Engineer: The target is a carboxypeptidase-like regulatory domain-containing protein from Bacteroidota: MKKRIATLILLATVYSVSLLAGNETKNSGPESAASSTLSMVVKDKLTGEPLAGVLITIGEIGAKAYTNLDGTCQMYNIPAGKYNISTSYVSYTEKILKEIKVSAGEPASIEIDLTPAR

The starting design is an 81-residue minibinder: SEELEKELKILRKLLAIHYKIYKELIRIFQENGYLEIGERNWQPEAPPEVKEKWEILDSEHDILMYIDKQIAEVEEKIANQ

The predicted pose of the binder on its target:
């Protein structure tokens, strides 16, 4: 009981100074002919509500992205191939989209519907 | 048990606090364009300032998932009483 709570309090205090106020130089990487852009929208399966902060991972290439406040994210420069796309979100069942094909020069759009875990 | 119910109450409060922090981080990242830069597969060695920011977001996501797991464990114990 007290060990869980102490661990969580310690982690919160470490990150309390993380106000990121600064200018950011935005870099747009060039898209190669052997790659593509993958666009995803994540929603609650029952209500259709967009889900912000969903972690999307493609382990084969180390790609990682979080959905924005509109429930969307984009992954750029994904090499052509077939991938398993994993989703992770608090209080929702993990979903794995298997064998998603990414074709060179063909942007893809995917809707992902997540089910509440409880 | 009364102890499990108290623990669950505390965990739910912690989840709510961390969820608010997490959503605010997502908002800040979106407003500053950090979510668009976080595509690691085209920048496998991200600049230190971008990498540091992503580590903060990753850590808060992990904290949320950890608290959620603890809640599920306590709920299971209560259900098995």
């Amino acid at each position: 009981m007290k060990k869980r709570i102490a661990t969580l309090i310690l982690l919160a205090t470490v990150y309390s100074v993380s106000l990121l106020a600064g200018n950011e130089t935005k870099n747009s990487g060039p898209e190669s002919a052997a790659s593509s852009t993958l666009s995803m929208v994540v929603k609650d399966k029952l209500t259709g509500e967009p889900l912000a902060g969903v972690l999307i991972t493609i382990g084969e290439i180390g790609a990682k992205a979080y959905t924005n406040l509109d429930g969307t994210c984009q992954m750029y420069n994904i090499p052509a191939g077939k991938y398993n796309i994993s989703t992770s979100y608090v209080s929702y069942t993990e979903k794995i989209l298997k064998e998603i094909k990414v074709s060179a020069g063909e942007p893809a759009s995917i809707e992902i519907d997540l089910t509440p875990a409880r | 048990s009364e102890e499990l119910e108290k623990e669950l109450k505390i965990l739910r409060k912690l989840l709510a606090i961390h969820y608010k922090i997490y959503k605010e981080l997502i908002r800040i990242f979106q407003e500053n364009g950090y979510l668009e830069i976080g595509e690691r597969n085209w920048q496998p060695e991200a600049p230190p300032e971008v990498k540091e920011k992503w580590e903060i977001l990753d850590s808060e996501h992990d904290i949320l998932m950890y608290i959620d797991k603890q809640i599920a464990e306590v709920e299971e114990k209560i259900a098995n009483q």

Where does it sit?

Analyst: Its first and third helices cover a target surface formed by G53, L55, K64, Y66, N68, L69 and the loop from Y89 to S91. They also meet the target's N-terminal helix around R4 and L8. Every structure and outcome here is computed, not measured.

Engineer: With the starting design as the baseline, what about R40→Y in binder helix 2 and E73→D in helix 3? Neither original residue holds a steady contact.

Analyst: The mutant ties with the baseline in silico. Neither replacement engages the target, which probably explains it, though binder W54 picks up target K64.

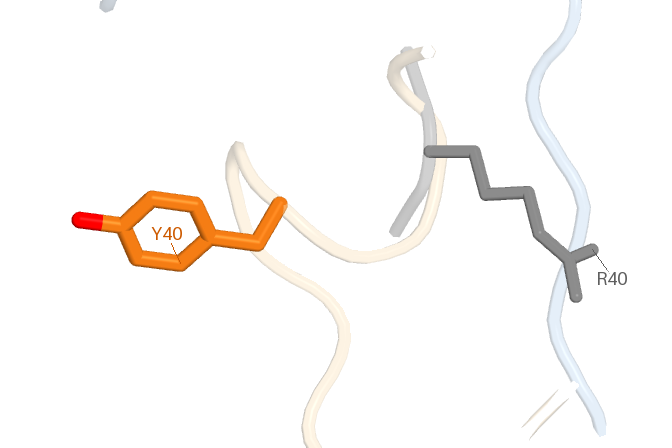
R40→Y, with no target residue near enough to draw; close-ups show old side chains in gray, new ones in orange and target residues in blue. These views use one predicted model apiece and draw its polar contacts as dashes; only those that persist from model to model count as bonds in the text.

Engineer: And L14→W in helix 1, where leucine grazes target L8?

Analyst: No real change. Tryptophan rests on target I9 and binder I63 reaches target L8, while binder E49 nears the like-charged target E24. The extra hydrophobic contact brings no net predicted benefit.

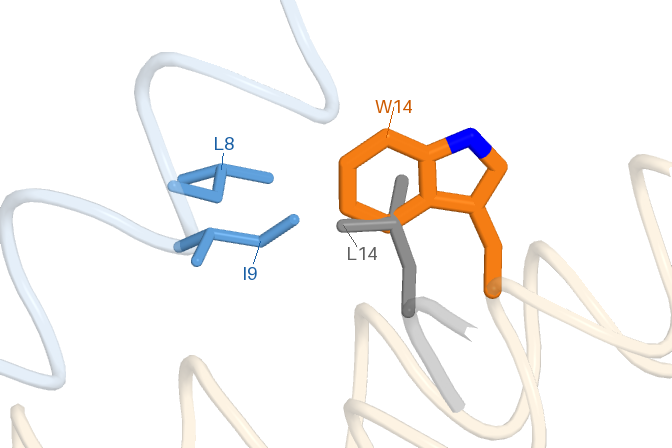
L14→W beside target L8 and I9.

Engineer: Take Q43→F in the loop before helix 3, with W54→F in that helix. The glutamine has no steady partner, and the tryptophan lies on target Y66.

Analyst: This mutant outperforms the baseline in silico and replaces it. F43 packs against target K64, and F54 spans target K64, A65 and Y66. Binder D58 gains a backbone hydrogen bond with target Y66, while binder H61 and M65 lose some packing. Phenyl rings may suit this strand and the lysine's aliphatic stem, but neither mutation can take the credit alone.

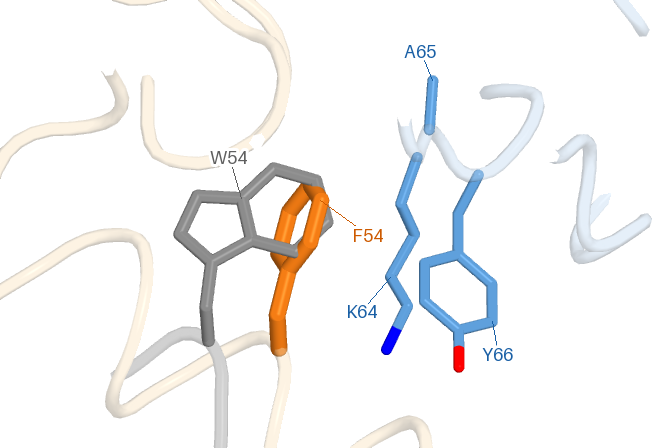
W54→F with target K64, A65 and Y66.

Engineer: How do R40→K and, in helix 3, E75→D fare? The old residues just brush target N77 and R118, respectively.

Analyst: They leave the design level with the baseline. K40 meets target S28, and D75 still skims R118. Both mutations preserve charge at marginal contacts, which likely makes them easy to accommodate.

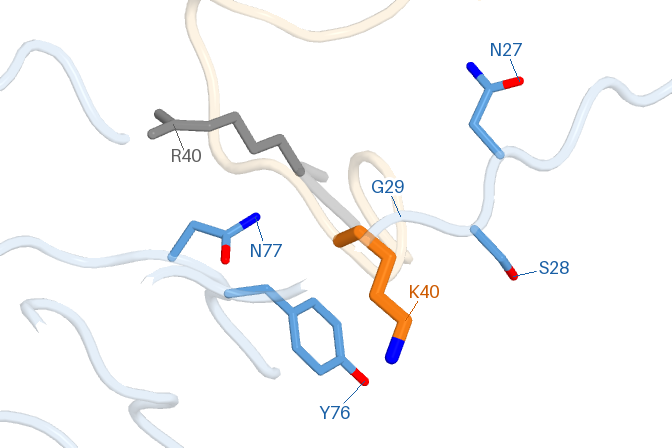
R40→K near target S28, Y76 and N77.

Engineer: Loop residue W42 packs against target I61, A63, M75 and I78 and hydrogen-bonds to the backbone of target Y76. What does W42→L do?

Analyst: The prediction hardly moves. Leucine keeps only I61, so the tryptophan's broad footprint apparently matters less than its size suggests.

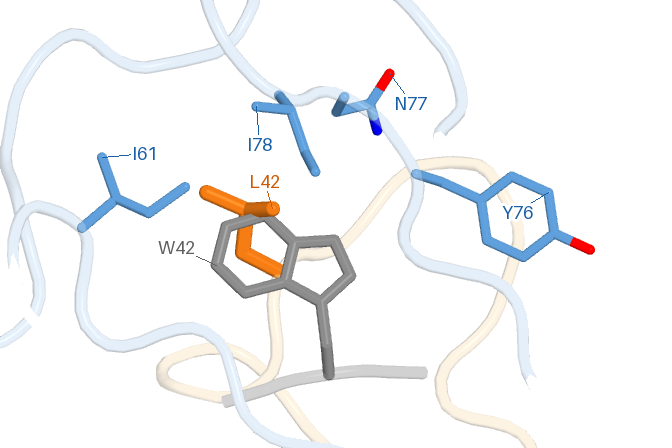
W42→L near target I61, Y76 and I78.

Engineer: Consider L35→Q in helix 2 with F43→M. The leucine rests on target N68, the phenylalanine on target K64.

Analyst: The mutant underperforms in silico by a wide margin. Q35 hydrogen-bonds to N68, but M43 has no stable contact, the pose shifts, and binder D58 loses its backbone bond with target Y66. An exposed hydrogen bond may be poor compensation for nonpolar packing, though either mutation could be responsible.

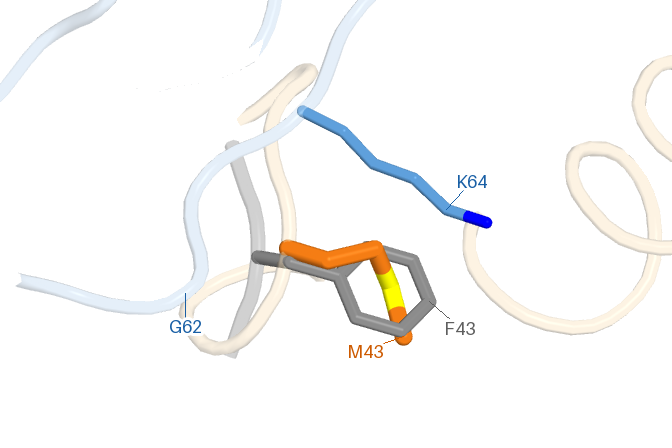
F43→M near target G62 and K64.

Engineer: What about R40→K alone, given arginine's faint contact with target N77?

Analyst: It matches the baseline. Lysine touches N77 just as lightly. Binder N41 loses its hydrogen bond to the backbone of target Q74, seemingly at no cost.

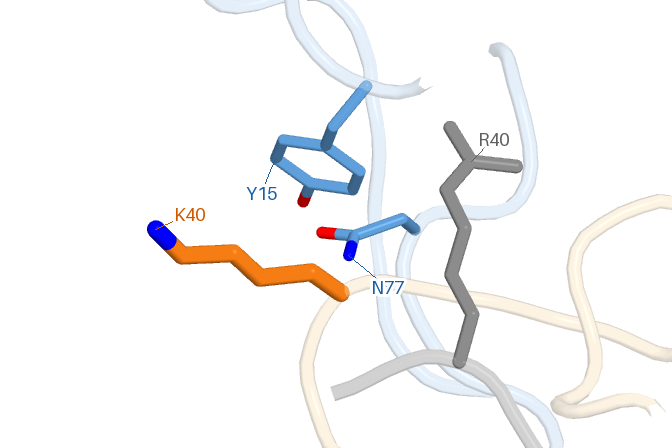
R40→K with target Y15 and N77.

Engineer: In helix 1, Y19 hydrogen-bonds to target Y89 and packs on V90. Y22 bonds to the backbone of target G53 and lies against G53 and Y66. What follows from Y19→M and Y22→F?

Analyst: Essentially a draw. Both hydrogen bonds disappear, but M19 keeps V90, and F22 keeps G53 and Y66. The hydroxyls look dispensable, perhaps because water can satisfy their partners.

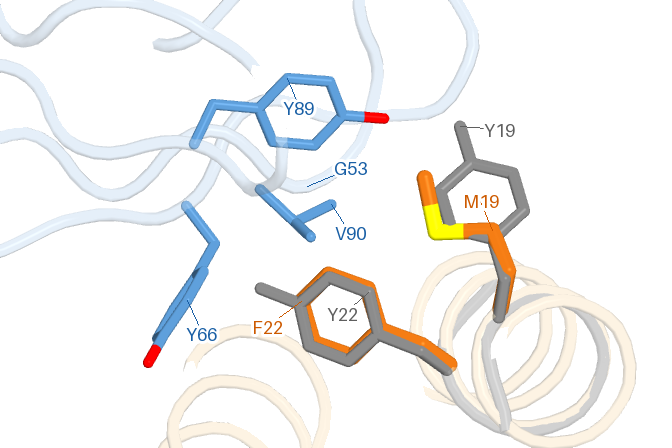
Y19→M and Y22→F with target G53, Y66, Y89 and V90.

Engineer: Suppose R40→T comes with L57→N in helix 3. The arginine skims target N77, and the leucine sits against target Y66.

Analyst: That underperforms severely in silico, and no reliable pose emerges, so there are no contacts to read. Position 40 has tolerated other changes, which casts suspicion on the polar asparagine replacing leucine beside an aromatic ring. Threonine's part remains unresolved.

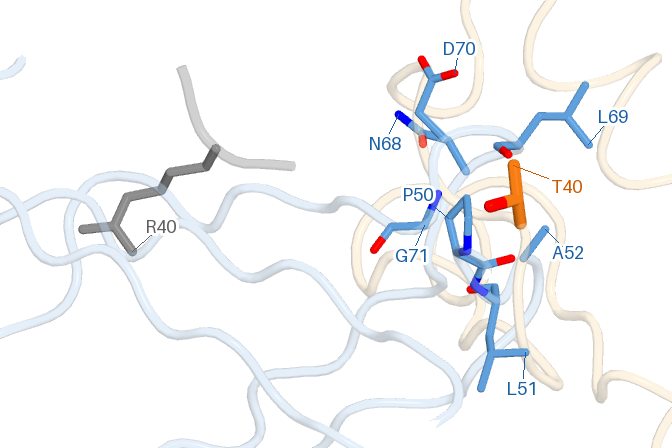
R40→T, overlaid on the baseline pose, with target A52, N68 and L69.

Engineer: And N41→L with L57→S? Loop residue N41 bonds to the backbone of target Q74 and packs on Y76, while L57 covers target Y66.

Analyst: In silico, this mutant greatly underperforms. The pose moves, L41 finds no lasting partner, and binder F54 leaves target A65. S57 still touches Y66 but offers little nonpolar surface. That fits a need for hydrophobic bulk at 57, although neither substitution there comes alone.

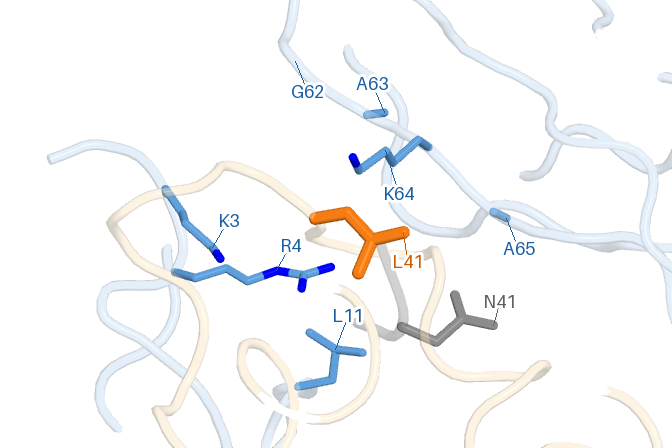
N41→L with target G62, A63, K64 and A65.

Engineer: R27 in helix 1 leans on target L69, and L64 in helix 3 on target V90. How do R27→S and L64→I compare?

Analyst: Together they underperform the baseline in silico. Both new residues keep those partners, so the contacts give no clear explanation. Serine offers less surface, and beta-branched isoleucine is less comfortable in a helix; either might matter.

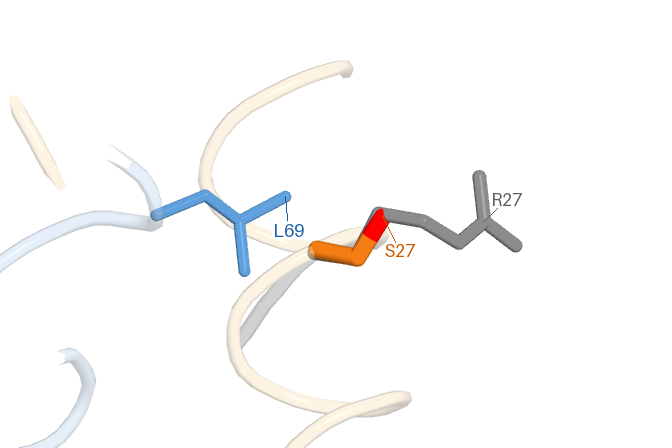
R27→S beside target L69.

Engineer: What happens with E36→Q in helix 2? The glutamate only grazes target N68 and Q74.

Analyst: It underperforms in silico. Q36 makes no steady contact, and binder N41 loses its bond to target Q74, but that loss is harmless with R40→K. The negative charge may matter in a way the contacts don't reveal.

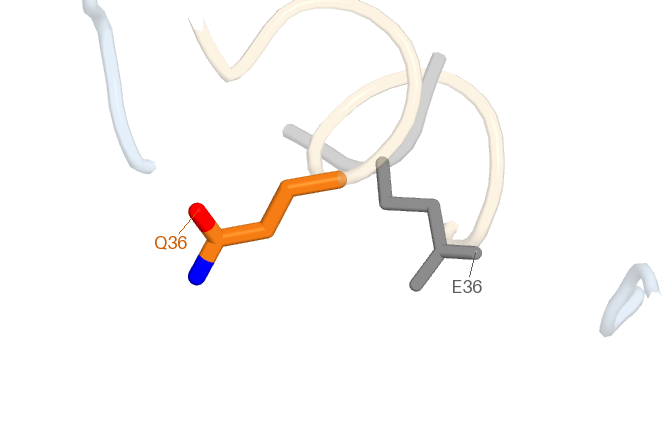
E36→Q, with no target residue within drawing range.

Engineer: Q30 in helix 1 packs against target N68 and L69 and hydrogen-bonds to the L69 backbone. What about Q30→R?

Analyst: Arginine underperforms glutamine in silico. It packs on and bonds to N68 but gives up L69, and binder L35 loses N68. Glutamine's shorter reach probably fits this turn better, securing the backbone while leaving room for L35.

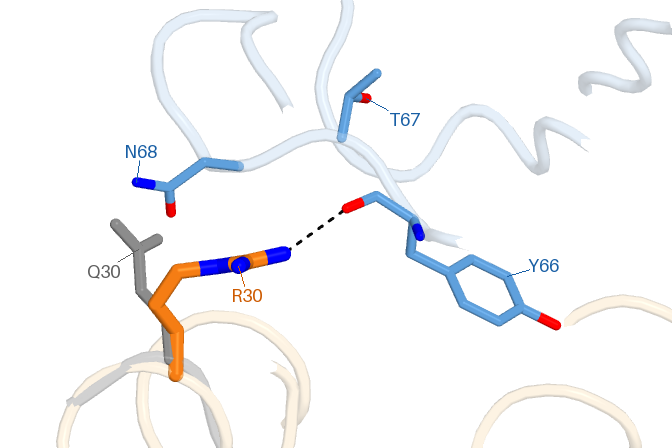
Q30→R with target Y66, T67 and N68.

Engineer: Does F54→Y change anything? The ring lies along target K64, A65 and Y66.

Analyst: The result is on par with the baseline. Tyrosine keeps the same partners, so there appears to be room for a hydroxyl but no reward for it.

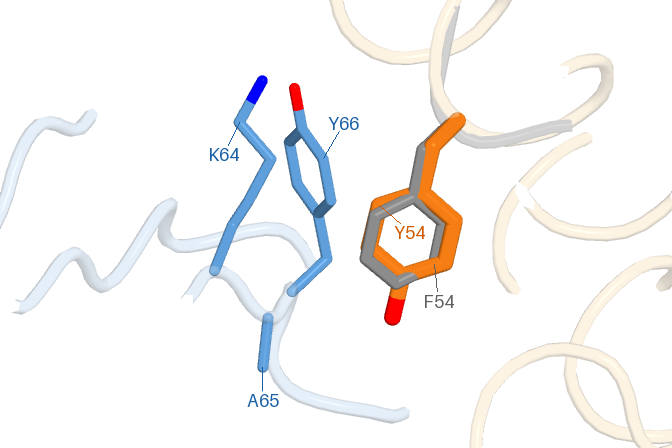
F54→Y against target K64, A65 and Y66.

Engineer: Then pair F54→Y, on that same strand, with L64→T, where leucine meets target V90.

Analyst: The pair underperforms in silico. T64 still touches V90, but the pose shifts, Y54 retains only target Y66, and binder I26 leaves target N68 and L69. Since F54→Y alone is neutral, threonine is the likely cause. It is smaller and more polar than leucine and, like isoleucine, beta-branched.

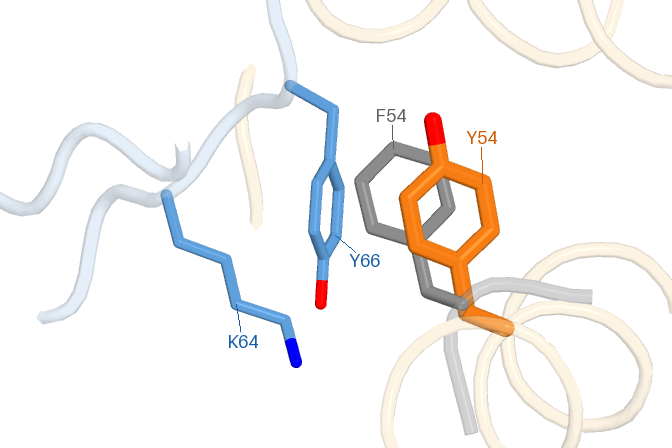
F54→Y with target K64 and Y66.

Engineer: What of R27→F and F43→I, whose original side chains rest on target L69 and K64, respectively?

Analyst: This combination underperforms the baseline in silico. Both contacts persist, leaving the cause unclear. Arginine's flexible stem or phenylalanine's flat ring may fit better, but the two effects can't be separated.

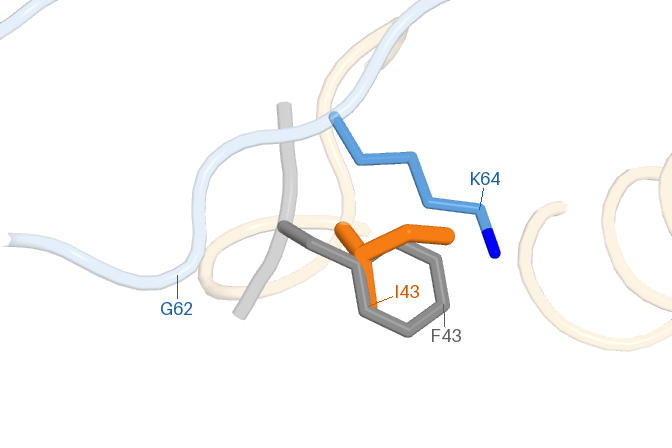
F43→I near target G62 and K64.

Engineer: How does L35→F do, at leucine's contact with target N68?

Analyst: It comes out even. F35 keeps N68. Binder R40, N41 and F43 gain hydrogen bonds to the target backbone, while binder F54 loses its packing along the strand. Those changes may offset each other, and position 35 seems to accept a larger hydrophobic residue.

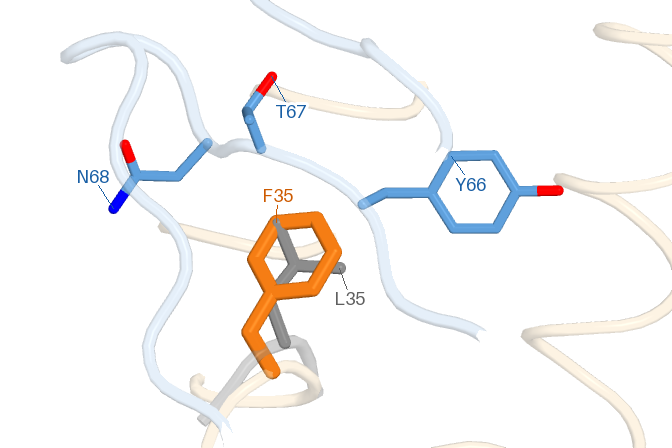
L35→F with target Y66, T67 and N68.

Engineer: G38 in helix 2 has only a glancing contact with target Y76. What does G38→M give?

Analyst: It outperforms the baseline in silico and is carried forward. Methionine itself merely brushes target Y66. Its neighbor E39, however, now packs against target Q74 and Y76 and bonds to the Q74 backbone, while binder N41 loses that bond and F54 loses target A65 and Y66. Replacing flexible glycine may steady helix 2 and position E39, making the benefit largely indirect.

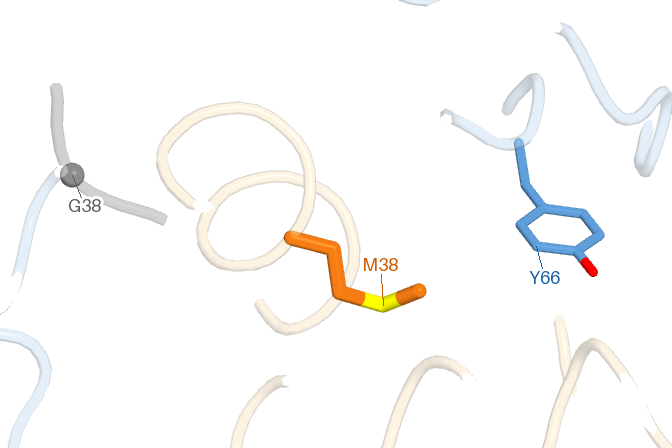
G38→M near target Y66.

Engineer: And Y22→I with K23→R in helix 1? The tyrosine packs on target G53 and Y66 and bonds to the G53 backbone; the lysine skims target A52 and Y89.

Analyst: The mutant neither gains nor loses appreciably. The pose shifts, I22 only grazes G53, R23 brushes target A52 and L69, and binder Q30 stops packing on L69. The contacts don't explain this tolerance, but even the ring at 22 appears replaceable here.

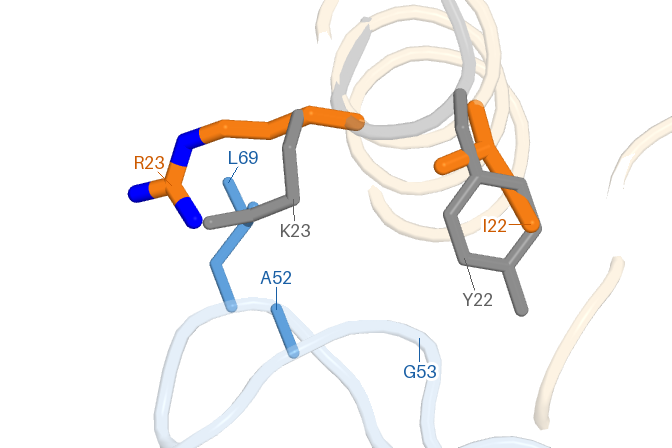
Y22→I and K23→R with target A52, G53 and L69.

Engineer: Which design is best overall?

Analyst: The one carrying G38→M, Q43→F and W54→F. It outperforms the starting design in silico, with a confidently predicted interface: SEELEKELKILRKLLAIHYKIYKELIRIFQENGYLEIMERNWFPEAPPEVKEKFEILDSEHDILMYIDKQIAEVEEKIANQ

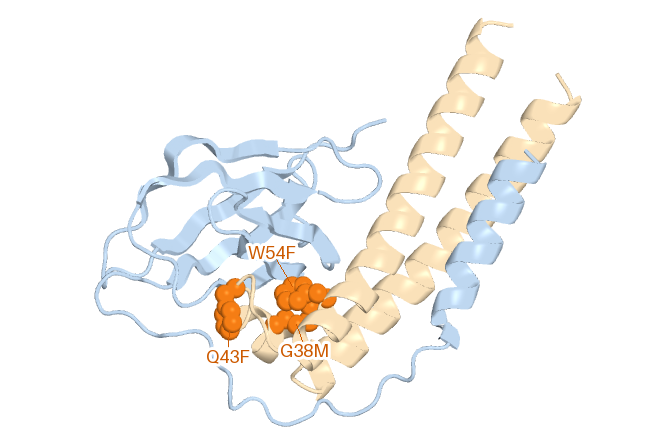
The final complex, with the target pale blue, the binder pale orange and side chains that differ from the start as orange spheres.

Engineer: So what does this target want from a binder?

Analyst: The predictions favor nonpolar packing framed by well-placed polar groups. They point to leucine at binder 57 against target Y66 and at 64 against target V90, glutamine at 30 for the target L69 backbone, and a hydrophobic residue at 35 beside target N68. Methionine is preferred to glycine at 38, and glutamate to glutamine at 36. Phenylalanines at 43 and 54 help as a pair near target K64, although F43 has no steady contact in the final model.

Binder D58, H61 and D68 also carry the modelled interface, the aspartates pairing with target K64 and R118 and the histidine bonding to target S88, but no mutant probes them. Binder positions 14, 19, 22, 40 and 42 look more forgiving.

The predictions argue against arginine at 30 and, less firmly because the mutations come in pairs, against polar residues at 35 or 57, beta-branched ones at 64, and replacing R27 or F43.